The binder, a nanobody, covers a patch of the acyl-coenzyme A thioesterase THEM4 from a Planctomycetota bacterium. This surface combines loops near the N-terminus, a tryptophan-bearing helix, and a C-terminal stretch mixing hydrophobic and acidic residues. All structures and outcomes here were computed, and none was tested experimentally.

Target: MKMDKKTPYRLPQHGQCFLCSPNSGSGVDIVFYTDGKVITGKTTLKEMHQGPPGHSHGGVLLALLDEAMGAAAWVNGYPVLAAHVEGDFKNPVPLGREIEIKAWVKESKGRKVFTEAEIHLDGGTLATVGKGIFIVAEKFFESKMPEIQKAIEDGSPVSAPEKEKERE

Starting nanobody: EVQLVESGGGLVQAGGSLRLFCAASGFLNNRLGMAWLRQAPGKRREWVALISFKGKQYYADSVKDRFTISRDNAKNTVSLQMNSLKPEDTAIYFCARPIVSGRFLWGQGTQVTVSS

Here is the predicted structure of the unmutated complex.
């Protein structure tokens, strides 16, 4: 199998993620792609995501920024949890029109990973700018080993290789 | 789409050895950890070995001192050296790697059969 270096990879469904899981009921259903450094994704927000008339709720936009920036940190090799997320709303985001989000790691210092993201409207207008501080959380994630081992010992359902079931 | 591919499985006599390999395709950063799991016929899937993103190694009690997990960052591969194999080690072996928070990418598995 030979990989095309210019072709972005599609990230798998993110568990019970509010934004990327079609089973969440949120309706956002965004699919993320990456080249190993930058996260990209496209979605079209619907009436159920409304804040101001005909436009997206700012909280939905913040959630998109958070998810994309976190994924950017992870694909760059940082197992992180969010510590700070901020959004700057430059232009309203109309419902029913496709938007594109991009996210990347700006820098890392010690356990802090600084991220940035942008949401653009179709046609390229910059709508939202995100900045994040994420913390490498090795201890938190490694502390879950006892729960994983116990679930296996208790006979939790076995996930198929292509599709993994959530343990909780 | 990102994939994990296991190799190195096969038929071996009890007391023998096998080395499994797990290769990731694409631009995946190899700083994240990887795990080996196995599922024997009619049994539940069980965790076998883990190497963390900082290279710390963890083993299930049933394989400790017989199996060794290692990582080759240059090749973006993880291997499992299995020594002193027993019939109880017969299983499909899967590698798993975290890709984003809370999700692991799984391979299709490789069969290991240990004859008595």

Numbering is sequential along each chain, without antibody conventions. Every swap was made in the binder and compared with the best design so far, initially the starting nanobody.

## Step 1: Phe27 to Met

Phe27, in CDR1, rested against target Tyr9, Asp35 and Gly36. Swapping it for Met weakened predicted binding. No reliable pose emerged, but a flexible chain may replace a flat ring poorly here.

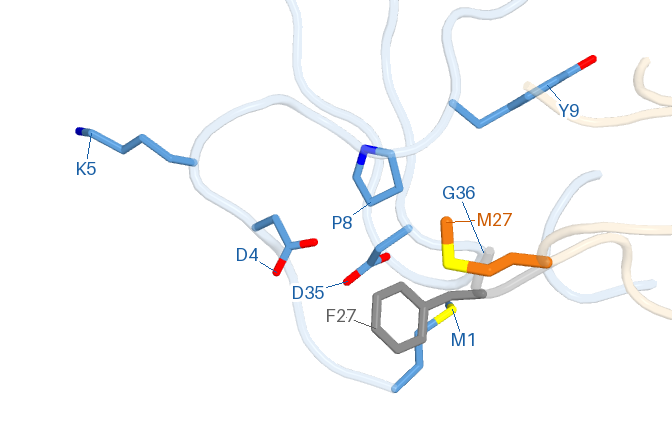
Phe27 to Met near target Tyr9, Asp35 and Gly36, with the old side chain gray, the new one orange and target residues blue. Here and below, any dashes link polar atoms that lie close in one sampled model; the text counts only contacts that most of the models share.

## Step 2: Phe53 to Val

Phe53, in CDR2, lay against target Pro79, Val136 and Glu138. In the model, Val disfavored binding. The complex was too uncertain to read, though Val probably covered less of this patch.

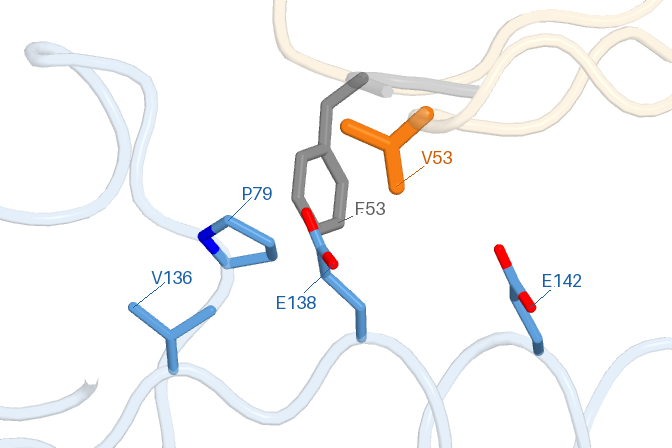
Phe53 to Val near target Pro79, Val136 and Glu138.

## Step 3: Arg103 to Pro, Phe104 to Leu

In CDR3, Arg103 hydrogen-bonded to the target's Gln13 backbone and touched its His14, while Phe104 had no steady partner. The pair was predicted to reduce affinity. Without a dependable pose, neither swap could be singled out.

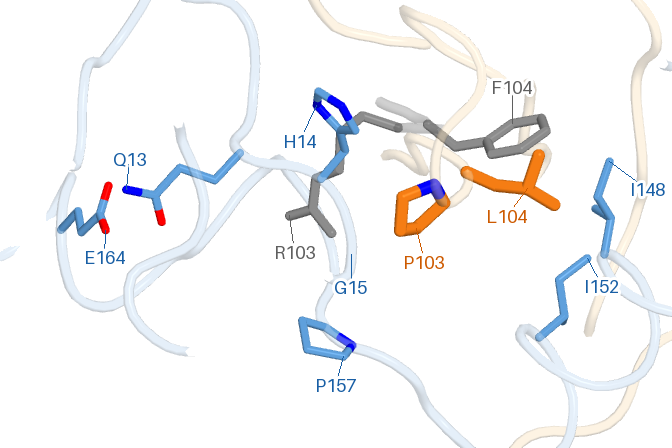
Arg103 to Pro and Phe104 to Leu near target Gln13, His14 and Ile152.

## Step 4: Arg31 to Ser, Phe104 to Asp

Arg31, in CDR1, touched target Gly77, and Phe104 still lacked a regular contact. The computed verdict was a loss. The pose was unresolved, although an added negative charge might suit this acid-rich surface poorly.

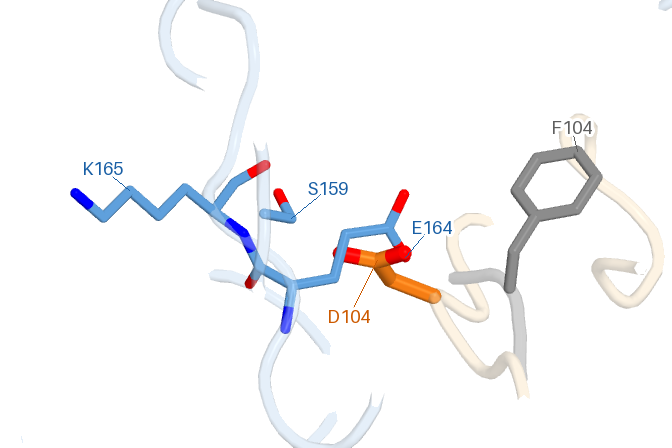
Phe104 to Asp, laid onto the earlier pose, near target Ser159, Glu164 and Lys165.

## Step 5: Leu32 to Asn, Phe53 to Thr

Leu32, in CDR1, sat against target Trp74, Gly77 and Pro79, and Phe53 shared the Pro79 contact. In silico, the pair looked like a downgrade. No placement was trustworthy, but two polar replacements plausibly thinned the hydrophobic cover.

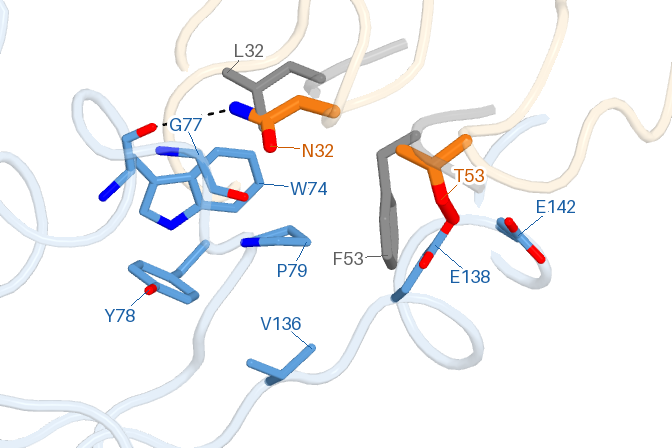
Leu32 to Asn and Phe53 to Thr near target Trp74, Pro79 and Glu138.

## Step 6: Arg103 to Gly

Arg103 still contacted target Gln13 and His14. Gly shifted predicted binding favorably and was carried forward. It only grazed target Pro12 and His14, while binder Arg44 gained a salt bridge to target Asp154. A more flexible CDR3 may have let the nanobody settle better.

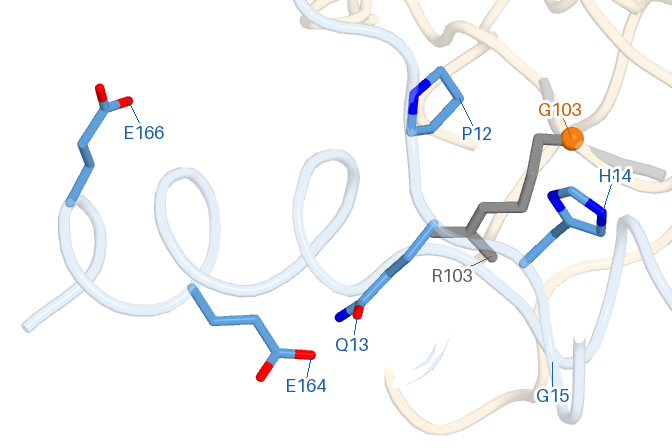
Arg103 to Gly near target Pro12, Gln13 and His14.

## Step 7: Arg31 to Ala, Leu32 to Asn

Arg31 now hydrogen-bonded to the target's Asn76 backbone, and Leu32 still met target Trp74, Gly77 and Pro79. Together the swaps weakened modelled binding. The pose was uncertain, but Ala cannot make that side-chain bond, and Asn is less suited to nonpolar rings.

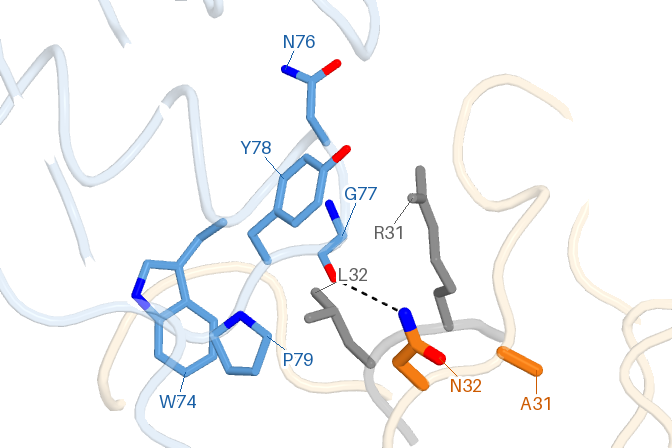
Arg31 to Ala and Leu32 to Asn near target Trp74, Asn76 and Pro79.

## Step 8: Phe27 to Leu, Leu105 to Ser

Phe27 touched target Tyr9, Thr34, Asp35 and Gly36, whereas Leu105, in CDR3, had no stable contact. The pair was expected to disfavor binding. No clear pose formed. The result echoed step 1, though Ser105 may have contributed.

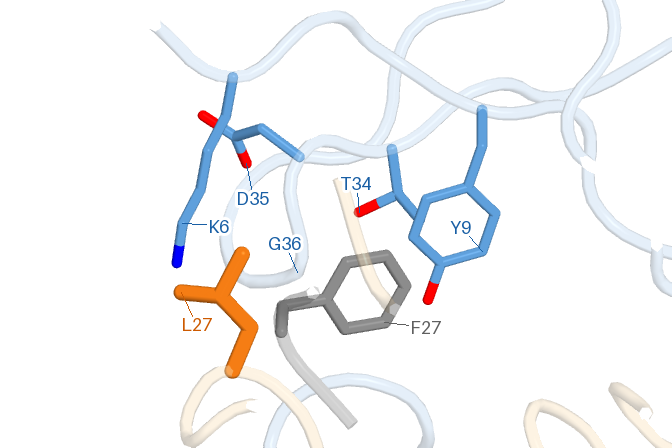
Phe27 to Leu near target Tyr9, Thr34, Asp35 and Gly36.

## Step 9: Ser101 to Thr, Phe104 to Asn

Ser101, in CDR3, touched target Trp74 and hydrogen-bonded through its backbone to target His14. Phe104 now leaned on target Ile152. The pair sharply reduced predicted affinity, leaving no credible pose. Crowding by Thr, loss of the ring, or both could have been responsible.

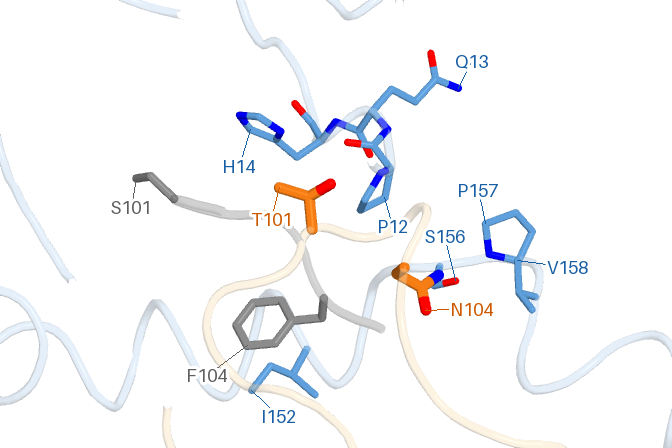
Ser101 to Thr and Phe104 to Asn, laid onto the earlier pose, near target His14 and Ile152.

## Step 10: Pro98 to Gln

Pro98, in CDR3, only brushed target Trp74. Gln was a computed gain and was kept. It lay against Trp74, probably helped by its longer reach. Binder Phe53 picked up target Met145 and binder Val100 met target His14, although the Arg44 salt bridge and Ser101 backbone bond disappeared.

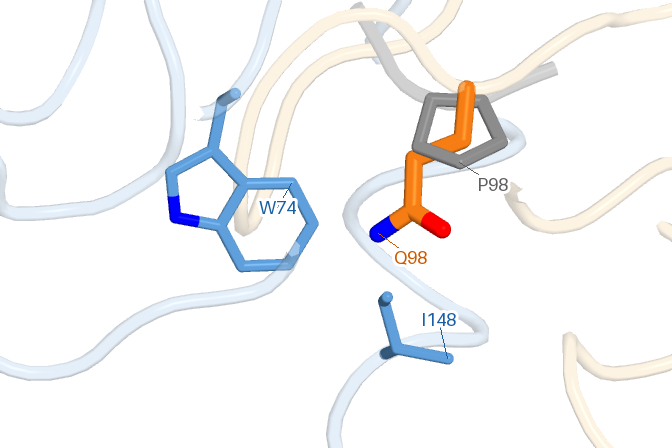
Pro98 to Gln near target Trp74 and Ile148.

## Step 11: Phe104 to Tyr

Phe104 contacted target Ile148 and Ile152, with a backbone hydrogen bond to target Ser156. Tyr looked like a wash in the model and was not kept. It retained Ile152 and the bond while trading Ile148 for target Ala151, suggesting that either ring fit.

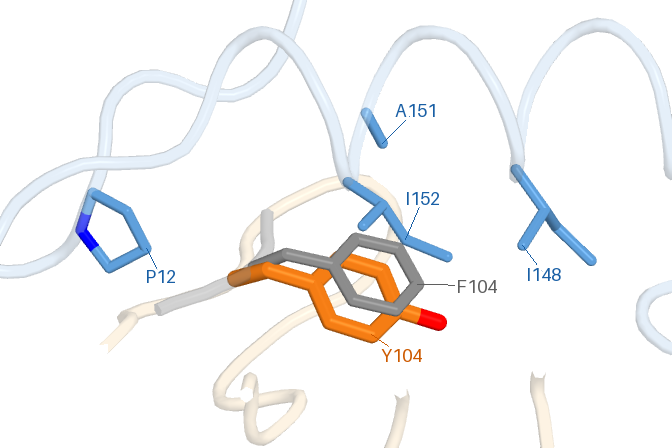
Phe104 to Tyr near target Ile148, Ala151 and Ile152.

## Step 12: Asn29 to Ser, Phe53 to Ser

Asn29, in CDR1, skimmed target Val75, Asn76 and Gly77, while Phe53 covered target Glu138, Phe141 and Met145. The pair shifted predicted binding unfavorably. Ser29 had no lasting contact, and Ser53 just reached Glu138. The nanobody moved, giving its Arg31 a salt bridge to Glu138 but pulling its Val2 and Phe27 off target Tyr9.

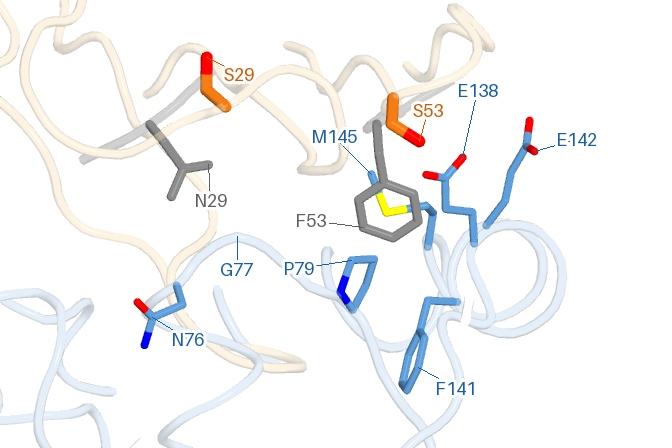
Asn29 to Ser and Phe53 to Ser near target Asn76, Glu138, Phe141 and Met145.

## Step 13: Phe53 to Ser

Here Phe53, with the same contacts, was swapped alone. Ser weakened predicted binding. It grazed target Glu142, and the nanobody again moved off target Tyr9. This swap therefore sufficed for the shift, perhaps because the ring had braced this version of the interface.

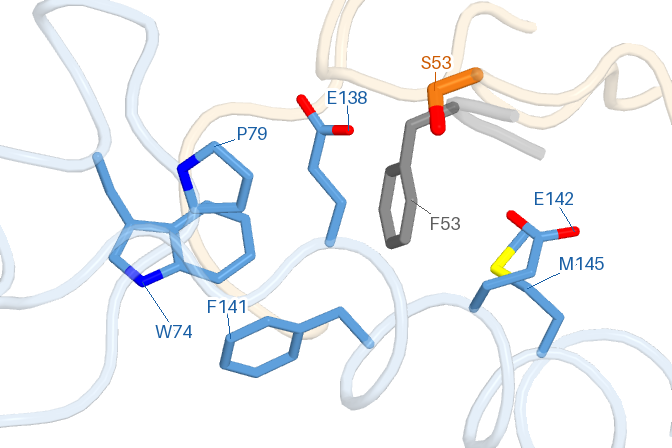
Phe53 to Ser near target Glu138, Phe141, Glu142 and Met145.

## Step 14: Ile99 to Val

Ile99, in CDR3, touched target Leu11, Pro12 and Val75. Val favored modelled binding and was carried forward. It retained only Pro12, while binder Leu105 reached target Tyr9. The smaller side chain may have let the loop sit closer, though the contacts alone did not explain the gain.

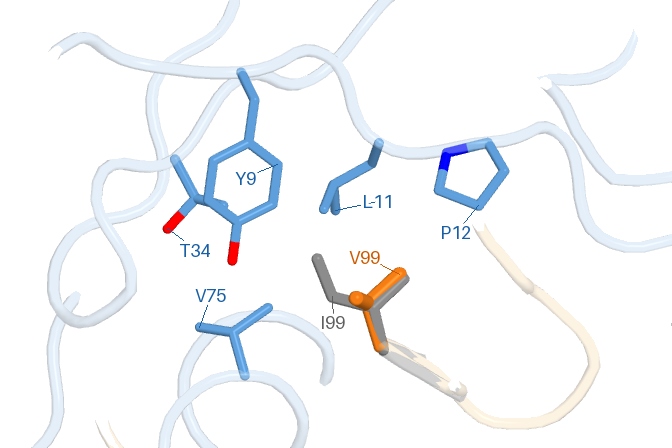
Ile99 to Val near target Tyr9, Leu11, Pro12 and Val75.

## Step 15: Tyr58 to Met

Tyr58, in CDR2, hydrogen-bonded to target Glu142 and lay against target Met145 and Gln149. Met was predicted to reduce affinity. It kept only Met145, and binder Trp47 and Val100 lost target Ile152 and Ala71, respectively. Tyr's combination of ring and hydroxyl likely suited this partly acidic site better.

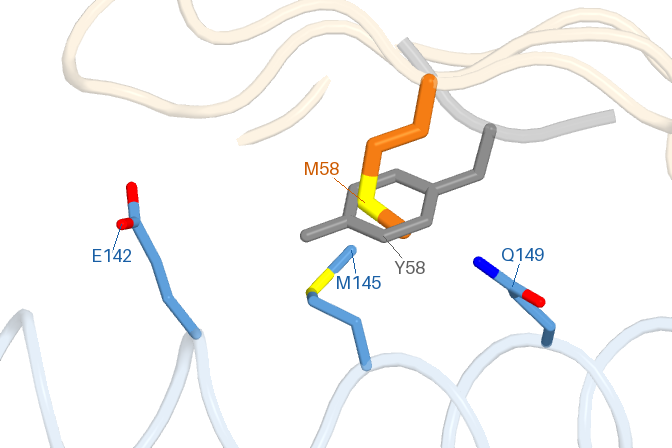
Tyr58 to Met near target Glu142, Met145 and Gln149.

## Step 16: Phe53 to Ser, Gly102 to Leu

Phe53 covered target Pro79, Glu138, Phe141 and Met145, while Gly102, in CDR3, hardly reached target Gln13, His14 and Ala151. The computed verdict was a gain, and both swaps were kept.

Ser53 only brushed Glu138, but Leu102 nestled against target His14, Glu147, Ile148 and Ala151. Binder Ser101 reached Phe141, and binder Trp106 hydrogen-bonded to the target's Ile152 backbone. Given step 13, Leu102 filling open space was the likelier cause, although it was never tried alone.

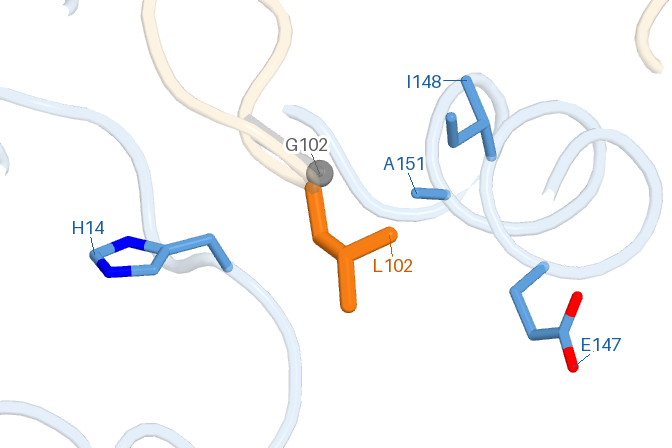
Gly102 to Leu near target His14, Glu147, Ile148 and Ala151.

## The resulting design

The best design overall carried Phe53 to Ser, Pro98 to Gln, Ile99 to Val, Gly102 to Leu and Arg103 to Gly. Its predicted binding far exceeded the starting nanobody's, and its interface was modelled with confidence.

Final nanobody: EVQLVESGGGLVQAGGSLRLFCAASGFLNNRLGMAWLRQAPGKRREWVALISSKGKQYYADSVKDRFTISRDNAKNTVSLQMNSLKPEDTAIYFCARQVVSLGFLWGQGTQVTVSS

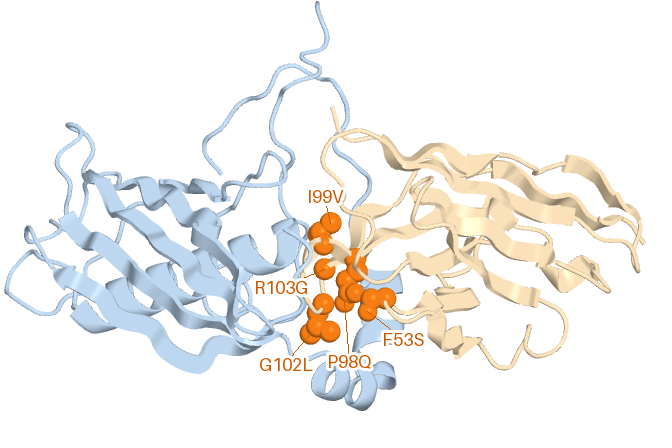
The final complex, with the target pale blue, the binder pale orange and side chains that differ from the start as orange spheres.

## What this target wants

The predictions favor a CDR3 that fits closely against nonpolar surfaces: Gln98 on target Trp74, compact Val99 by target Pro12, Leu102 against target His14 and Ile148, flexible Gly103, and Phe or Tyr at 104 over target Ile152. Around it, they favor Phe27 by target Tyr9, hydrophobic Leu32 by target Trp74, and Tyr58 bonding to target Glu142. Framework Trp47 and Trp106 also held the target's C-terminal stretch, but were never varied.

The predictions argue against losing the ring at binder position 27 or 58, and against shrinking Phe53 without added contact elsewhere. Polar swaps at 32 and 104, and Pro at 103, also warrant caution, although they were tried only in pairs.